User: What surface does this nanobody cover on its target, S-ribosylhomocysteine lyase from Clostridium perfringens?

Target: MVKVESFELDHTKVKAPYVRKAGIKIGPKGDIVSKFDLRFVQPNKELLSDKGMHTLEHFLAGFMREKLDDVIDISPMGCKTGFYLTSFGDINVKDIIEALEYSLSKVLEQEEIPAANELQCGSAKLHSLELAKSHAKQVLENGISDKFYVE

Starting binder: QLQLQESGPGLVKPSETLSLTCTVSGGSVAILGYYWGWIRQPPGKGLEWIGHILNRFIPNYNPSLENRVTISVDTSKNQFSLKLSSVTAADTAVYYCARKDPLISLRDIYYFDYRGQGTLVTVSS

This is the structural model for those sequences.
Amino acid sequence: MVKVESFELDHTKVKAPYVRKAGIKIGPKGDIVSKFDLRFVQPNKELLSDKGMHTLEHFLAGFMREKLDDVIDISPMGCKTGFYLTSFGDINVKDIIEALEYSLSKVLEQEEIPAANELQCGSAKLHSLELAKSHAKQVLENGISDKFYVE
Amino acid sequence: QLQLQESGPGLVKPSETLSLTCTVSGGSVAILGYYWGWIRQPPGKGLEWIGHILNRFIPNYNPSLENRVTISVDTSKNQFSLKLSSVTAADTAVYYCARKDPLISLRDIYYFDYRGQGTLVTVSS
Repeated sequence: MVKVESFELDHTKVKAPYVRKAGIKIGPKGDIVSKFDLRFVQPNKELLSDKGMHTLEHFLAGFMREKLDDVIDISPMGCKTGFYLTSFGDINVKDIIEALEYSLSKVLEQEEIPAANELQCGSAKLHSLELAKSHAKQVLENGISDKFYVE
Repeated sequence: QLQLQESGPGLVKPSETLSLTCTVSGGSVAILGYYWGWIRQPPGKGLEWIGHILNRFIPNYNPSLENRVTISVDTSKNQFSLKLSSVTAADTAVYYCARKDPLISLRDIYYFDYRGQGTLVTVSS
């Protein structure tokens, strides 16, 4: 069976919210790509709402790039407990946390959802500013750790 | 229970900088997701919102004061502060520090879940 990094994490031993460096890959010409697990809510205990998570994706796309120069992608996890961030370079987890704290704080001040229309979004009605803010507030208030396993 | 207490000089000379500190107890300014801010009440007048800072990153100031105001957070001392430069007699007021939960009321500048007792600052020669 092919090894998948997310299957090697013991989700029963983590404490969300956290940022975890999920992997580093070096391309054939030496470029470094790093991947981060941005865990918002406790696995197997809570879920991000569909509308809230989709709206957060739209905000994080812009706000994270205000602080991080080489982001390739930020995408929701299929399990709906957080996001993956992929970037060029070997980025320090602390810098990802600072960017995420900034970005979620910016969400709390927003009054409109970016690109929530049929031209720029595949599911323009699958959004909620209220739920996105509620999730952002919860993550900020709980605190984002650089230690994903507790003990 | 969260408590807020203003401290600083009660008398400031014109053209100098008014500097106040709010000490937080029973809670932490390091917990993100809240605004930490200042309001004031000049003698015989209504309340005036000075500004607030969301967490320690995003300041918002009253446009009429913004060129003179700095609000900052010191997590190591569990405090946040106000500096108002180039004061005049018009800046004489009772100053209050406060915390606001933006989920409850973002736009109501006078809504606060906690507020200090206030401290009088007189601007006089």

Expert: It covers a largely helical patch formed by target residues Glu101 to Glu111 and Lys133 to Glu141, where charged side chains mix with the target's hydrophobic Leu108 and Leu140. All structures and binding outcomes here come from computation, not measurement. Numbering is sequential along each chain, and residues are the binder's unless marked as the target's.

User: The first trial combines p.Ile31His, p.Gly33Val, p.Ile58Tyr and p.Leu106Tyr. Ile31 rests against target Glu141, while the others only graze the surface. What is the consequence for engagement?

Expert: Probably far weaker engagement. No reliable pose emerges, so the loss cannot be traced to one mutation. The starting binder remains the template, the design on which mutations are made.

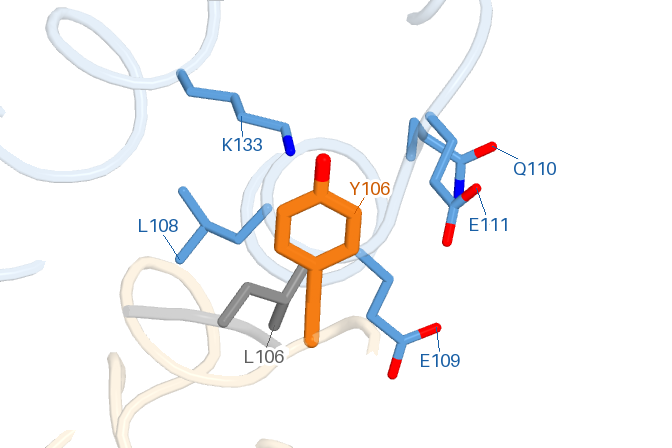
Mutation p.Leu106Tyr near target Leu108, Glu109 and Lys133, with the old side chain gray, the new one orange and target residues blue. Only one of the repeated predictions is pictured each time, with dashes for its possible hydrogen bonds; the text goes by what most predictions agree on, which may be fewer bonds.

User: In CDR3, Arg107 forms a salt bridge with target Glu111, while Asp108 and Tyr110 lack stable contacts. Which direction does binding move with p.Arg107Leu, p.Asp108Leu and p.Tyr110Phe?

Expert: Nowhere; predicted binding stays about flat, and the template stands. None of the new residues holds on to the target, which suggests the bridge is dispensable.

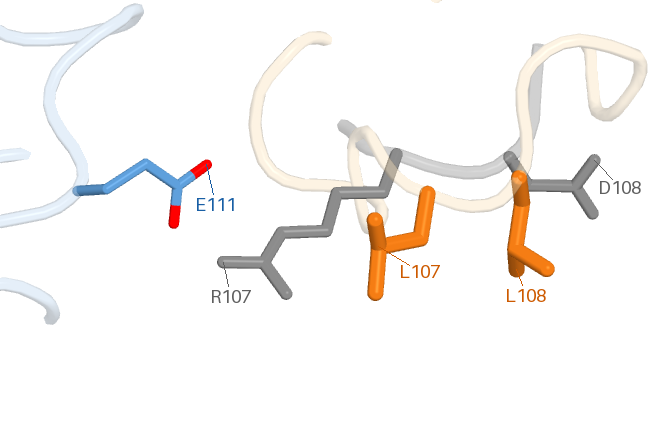
Mutations p.Arg107Leu and p.Asp108Leu with target Glu111.

User: Does p.Asp108Leu alone, at that noncontacting position, enhance binding?

Expert: No, modelled binding is essentially unaltered, so it is not kept. The leucine stays off the target. Tyr35 and Ile58 gain packing against target Glu109, perhaps offsetting the loss of Arg107's bridge and of Asn55's hydrogen bond to target Ser105.

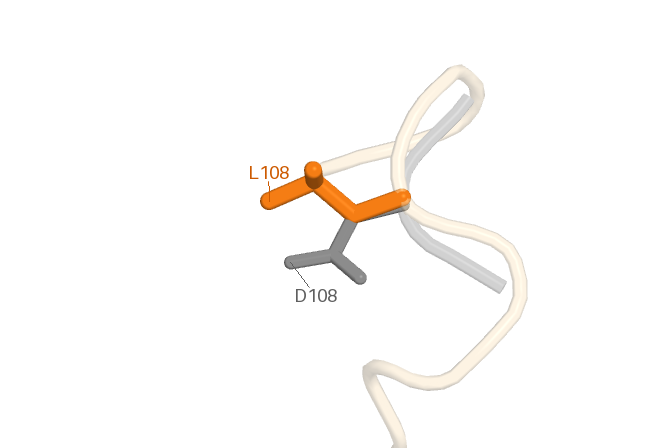
Mutation p.Asp108Leu, with no target residue close enough to draw.

User: Next come p.Lys100Arg, p.Leu106Pro, p.Arg107Pro and p.Ile109Pro. Of these CDR3 residues, only Arg107 has a firm contact, with target Glu111. Does this variant bind more tightly than the template?

Expert: No, about as tightly in the prediction, and the template stays. The new residues make no lasting contacts, but Phe57, Pro102 and Leu103 gain packing against target Ser105, Lys137 and Ser134, respectively, which may compensate.

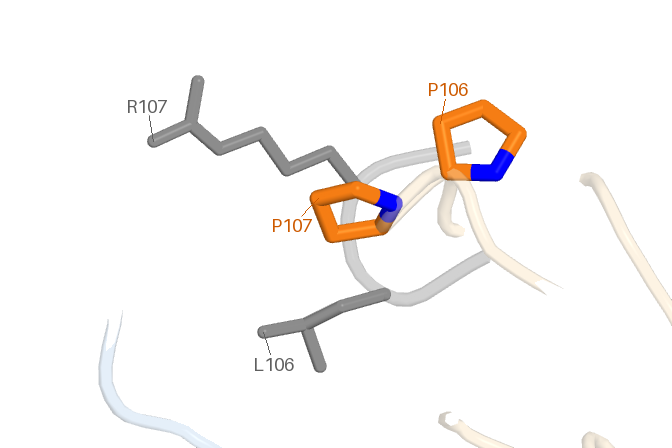
Mutations p.Leu106Pro and p.Arg107Pro, with the old binder laid onto the new pose.

User: Gly33 in CDR1 brushes target Leu108, Lys137 and Leu140. Predict the consequence of p.Gly33Gln.

Expert: Probably much weaker engagement, so it is dropped. The binder cannot be placed with confidence. Glycine has no side chain, and the loop may lie too close to the target to fit one, consistent with the earlier valine variant.

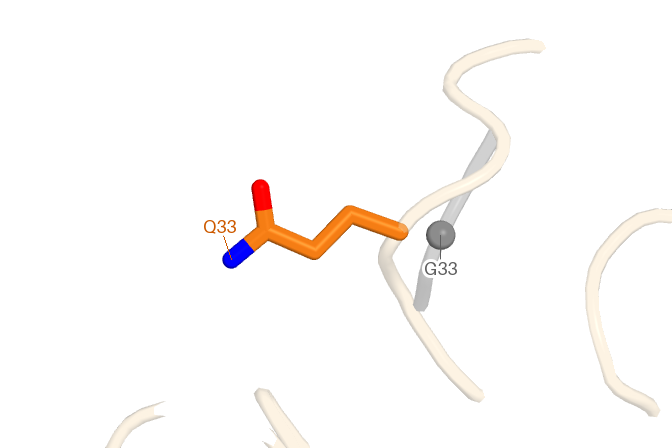
Mutation p.Gly33Gln, with the old binder overlaid on the new pose.

User: Which way does binding move with p.Gly33Leu, p.Tyr34His and p.Leu103Tyr? Tyr34 lies against target Lys137 and Glu141, hydrogen bonding to the latter, and Leu103 against target Lys133 and Lys137.

Expert: Downward in the prediction, leaving the template unchanged. There is no dependable pose. Crowding at position 33 is again plausible, though either other mutation could contribute.

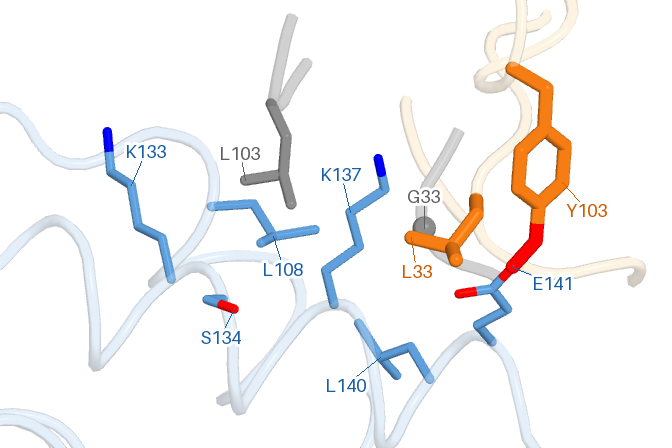
Mutations p.Gly33Leu and p.Leu103Tyr with target Leu108, Lys133, Lys137 and Leu140.

User: Asn55 in CDR2 hydrogen bonds to target Ser105, Leu106 skims the surface, and Arg107 pairs with target Glu111. Does combining p.Asn55Ser, p.Leu106Pro and p.Arg107Pro enhance binding?

Expert: Yes, it enhances predicted binding and becomes the template. Ser55 keeps the hydrogen bond, the prolines make no stable contact, and Asp101 comes near the like-charged target Glu141. The smaller serine may fit better, although this trial does not isolate it.

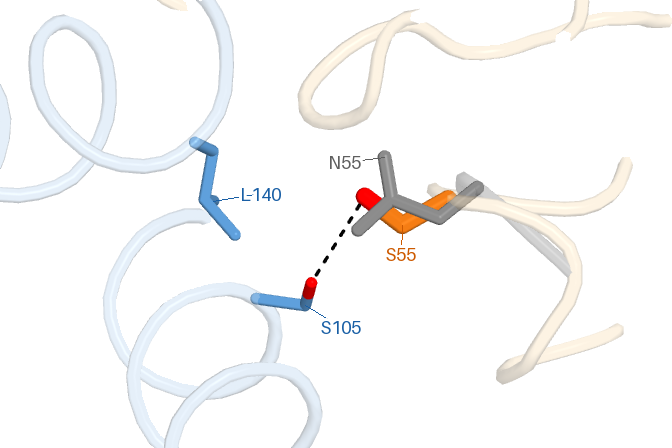
Mutation p.Asn55Ser with target Ser105 and Leu140.

User: Leu32 now touches target Glu101 and Leu140, Phe57 target Glu101, Ile58 target Ser105 and Lys106, and Pro102 target Leu108. Does a variant with p.Leu32His, p.Phe57Tyr, p.Ile58Ala and p.Pro102Gln bind more tightly?

Expert: No, it is expected to bind far less tightly and is set aside. No convincing pose forms. Making several hydrophobic residues smaller or more polar at once probably costs packing.

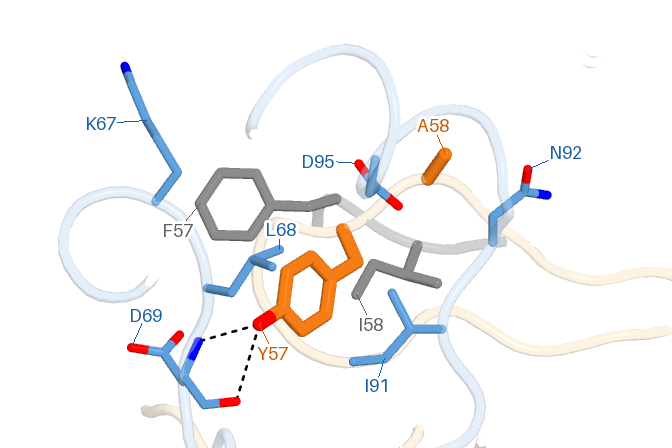
Mutations p.Phe57Tyr and p.Ile58Ala near target Lys67, Asp69 and Ile91, with the old binder laid onto the new pose.

User: What follows for engagement from p.Tyr35Phe, p.Ile58Thr and p.Ile104Thr? Tyr35 just reaches target Glu109, Ile58 sits on target Ser105 and Lys106, and Ile104 has no regular partner.

Expert: Probably far weaker engagement, so the template holds. Phe35 still grazes target Glu109 and Thr104 stays free, while Thr58 trades isoleucine's partners for target Glu109. That shift is a possible cause, but it is not tested alone.

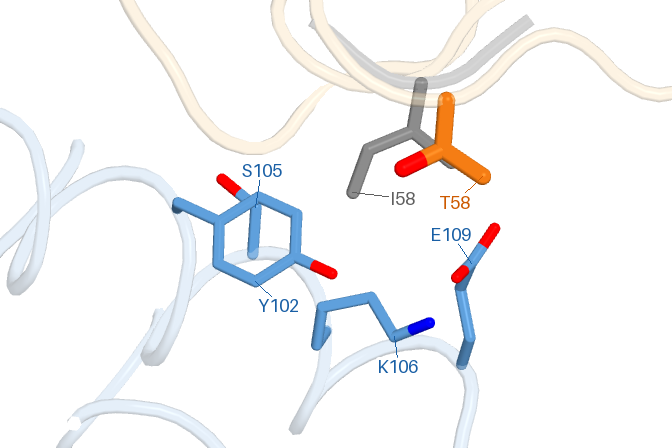
Mutation p.Ile58Thr with target Tyr102, Ser105, Lys106 and Glu109.

User: Ser55 hydrogen bonds to target Ser105. Which direction does binding move with p.Ser55Thr?

Expert: Sharply downward, as computed, so serine stays. No trustworthy pose remains. Threonine keeps the hydroxyl but adds a methyl group, suggesting that this site, which accepts asparagine, dislikes branching next to the backbone.

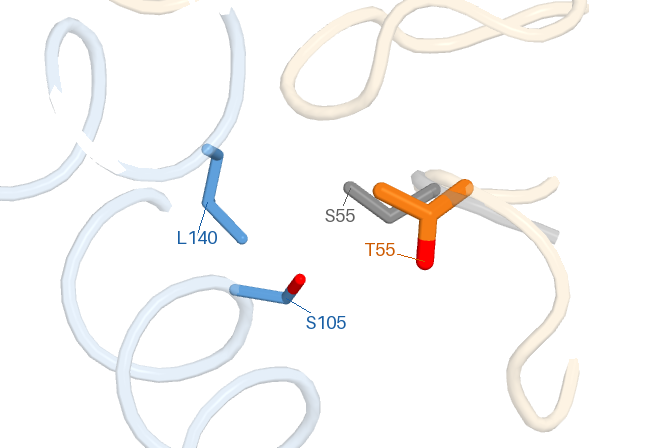
Mutation p.Ser55Thr with target Ser105 and Leu140.

User: Does p.Tyr34Lys enhance binding? It replaces the ring lying against target Lys137 and hydrogen bonding to target Glu141.

Expert: No, it reduces predicted binding and is not kept. Lys34 forms a salt bridge with target Glu141 but sits near the positive target Lys137. Ile31 and Leu54 lose some packing, while Leu103 and Ile104 gain some. Repulsion and the missing ring probably outweigh the bridge.

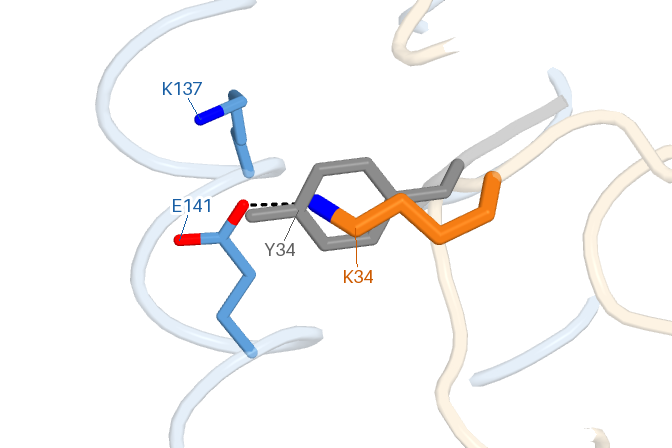
Mutation p.Tyr34Lys with target Lys137 and Glu141.

User: Leu54 and Ile58 together cover target Ser105, Lys106 and Glu109, while Asp101 bridges to target Lys137 and Leu103 leans on it. With p.Leu54His, p.Ile58His, p.Asp101Glu and p.Leu103Gln, is binding tighter than the template's?

Expert: No, it is modelled as far less tight, and the template stays. The pose is too uncertain to read, but polar replacements may undo hydrophobic packing in both CDR2 and CDR3.

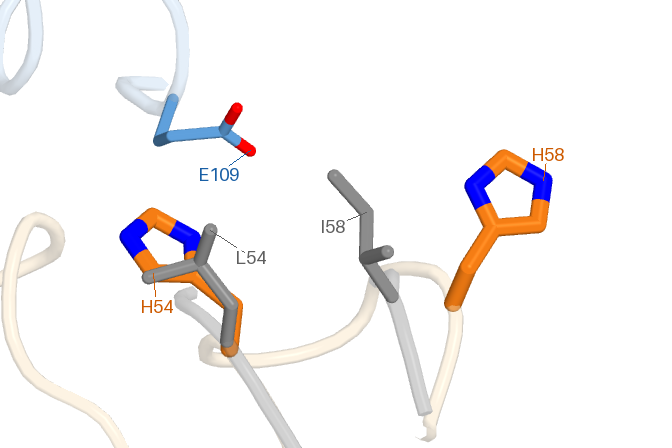
Mutations p.Leu54His and p.Ile58His near target Glu109, with the old binder overlaid on the new pose.

User: Pro106 has no lasting contact with the target. Predict the consequence of restoring leucine with p.Pro106Leu.

Expert: Probably stronger engagement, and this becomes the template. Leu106 has no stable contact here either, so contacts do not explain the gain. Releasing proline's backbone constraint may help CDR3 settle.

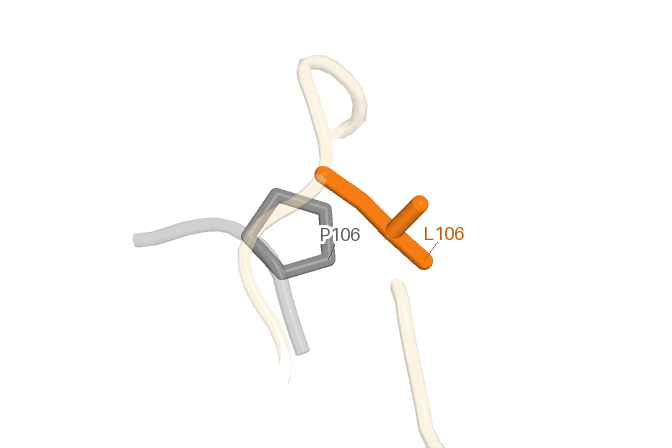
Mutation p.Pro106Leu, with no target residue near enough to show.

User: Where does binding move with p.Asn60Lys, p.Pro107Arg, p.Ile109Leu and p.Tyr111Leu? Only Asn60 engages the surface, through a hydrogen bond to target Glu109.

Expert: Nowhere; it is predicted to stay about level, so nothing carries forward. Lys60 loses that bond, while Arg107 bridges to target Glu111 and Arg56 to target Glu101. The Gly33 backbone bonds to target Lys137, and Leu106 meets target Glu109. Added contacts need not mean a net gain.

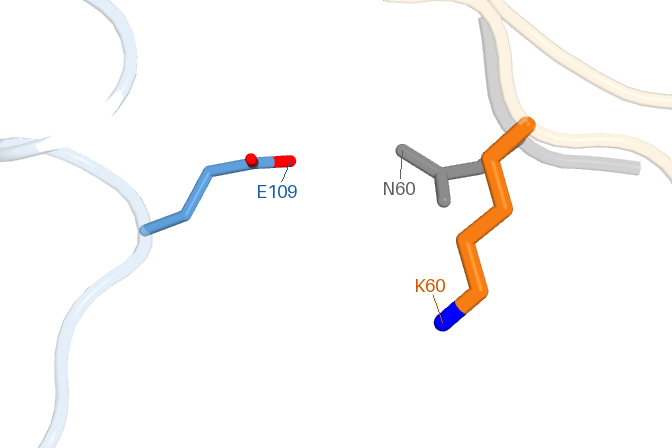
Mutation p.Asn60Lys with target Glu109.

User: Does p.Pro107Arg alone, replacing a proline with no steady partner, enhance binding?

Expert: No, computed binding is about unaltered, and the template stands. The Arg107 and Arg56 bridges and the Gly33 bond reappear, and Tyr35 rests on target Glu109. Exposed bridges may add little because water competes for the charges. This variant differs from the start only by p.Asn55Ser, so its matching the improved template supports crediting the serine.

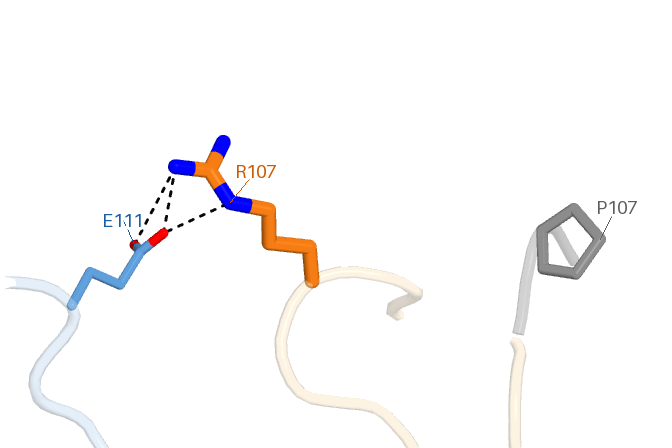
Mutation p.Pro107Arg near target Glu111, with the old binder laid onto the new pose.

User: Take p.Pro107Arg, p.Asp108Leu, p.Ile109Leu and p.Tyr111Leu, all at CDR3 positions without stable contacts. Does this variant bind more tightly?

Expert: No, about as tightly by prediction, so it is not adopted. Arg107 only brushes target Glu111, although Gly33 bonds to target Lys137 and Leu106 meets target Glu109. The new leucines find no partner, which may be why they add nothing evident.

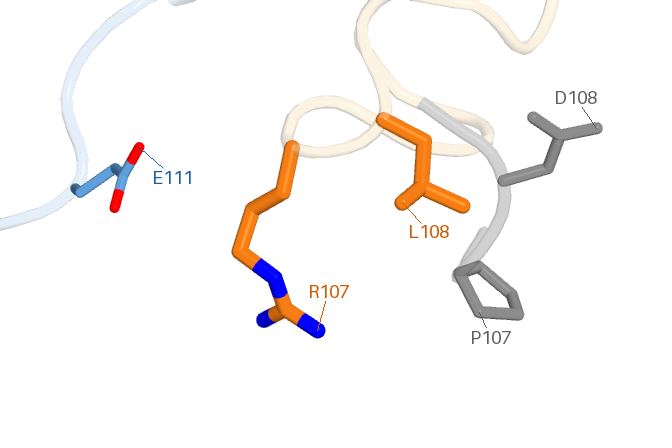
Mutations p.Pro107Arg and p.Asp108Leu near target Glu111, with the old binder overlaid on the new pose.

User: Predict the consequence of p.Ala30Gly in CDR1 with p.Asn60Lys, p.Pro107Arg and p.Ile109Leu. Again, only Asn60 has a contact, its bond to target Glu109.

Expert: Probably stronger engagement, making this the template. Arg107 bridges to target Glu111, while Gly30, Lys60 and Leu109 have no steady partners. Gly33 bonds to target Lys137, and Tyr35 and Leu106 press against target Glu109. Similar contacts appear in the neutral trials, so they do not explain the gain. Glycine might ease CDR1 into place, but its effect is not isolated.

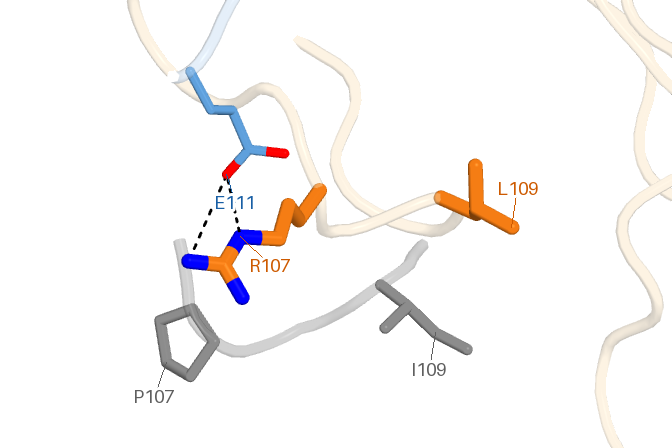
Mutations p.Pro107Arg and p.Ile109Leu near target Glu111, with the old binder laid onto the new pose.

User: Ile58 now contacts target Tyr102, Ser105 and Lys106, Leu106 target Glu109 and Glu111, and Arg107 target Glu111, while Lys100 is free. Which direction does binding move with p.Ile58Thr, p.Lys100Arg, p.Leu106Pro and p.Arg107Gly?

Expert: Steeply downward in the prediction, so the template is retained. None of the new residues holds the target, and the Gly33 bond and Tyr35 packing disappear. Lys60 gains a bridge to target Glu109, and Leu54 and Phe57 add packing, but apparently too little to replace what is lost.

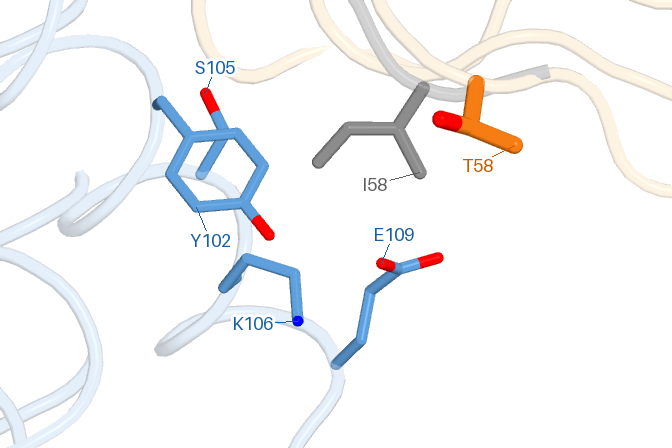
Mutation p.Ile58Thr with target Tyr102, Ser105, Lys106 and Glu109.

User: Does p.Leu106Ala, shortening the side chain that lies against target Glu109 and Glu111, enhance binding?

Expert: No, it reduces modelled binding, and leucine stays. Ala106 loses those contacts, and the Gly33 bond, Tyr35 packing and Ile58's contact with target Tyr102 also go. Leucine's reach may steady the wider interface, in keeping with its advantage over proline.

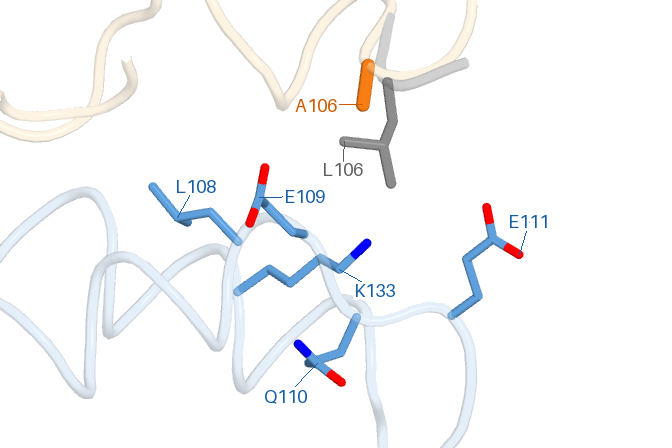
Mutation p.Leu106Ala with target Leu108, Glu109, Glu111 and Lys133.

User: Which design is best overall?

Expert: The current template, carrying p.Ala30Gly, p.Asn55Ser, p.Asn60Lys and p.Ile109Leu relative to the start. It is predicted to bind far better than the starting binder, with a confidently modelled interface.

Final binder: QLQLQESGPGLVKPSETLSLTCTVSGGSVGILGYYWGWIRQPPGKGLEWIGHILSRFIPKYNPSLENRVTISVDTSKNQFSLKLSSVTAADTAVYYCARKDPLISLRDLYYFDYRGQGTLVTVSS

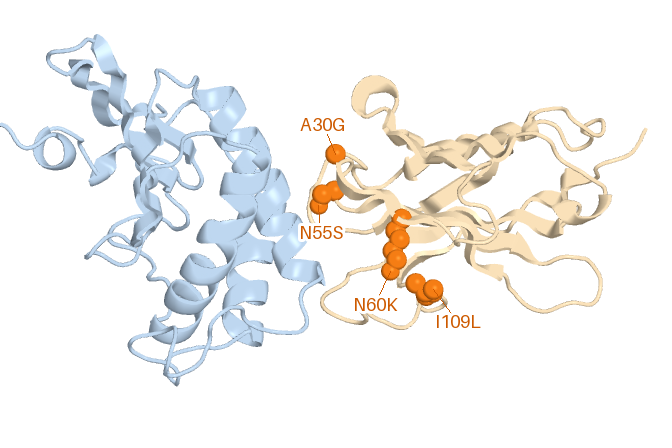
The whole final complex, with the target pale blue, the binder pale orange and side chains that differ from the start as orange spheres.

User: What does this target want from a binder?

Expert: The predictions favor close hydrophobic packing with well-placed polar groups, despite the charged surface. In CDR1, that means Leu32 against target Leu140, glycine at 33 with its backbone bonding to target Lys137, and tyrosines at 34 and 35 facing target Glu141 and Glu109. In CDR2, they favor a small serine at 55 for target Ser105, flanked by nonpolar Leu54, Phe57 and Ile58. In CDR3, Asp101 pairs with target Lys137, Pro102 covers target Leu108, and Leu103 and Leu106 lie along the target's lysines and glutamates. Support is most direct at positions 33, 34, 55 and 106, since the others change only in groups.

The predictions argue against bulk at 33, lysine at 34, threonine at 55, alanine or proline at 106, and making several packing residues polar together. They show little benefit from Arg107's salt bridge alone, or from a hydrophobic residue at position 108, which has nothing on the target to pack against.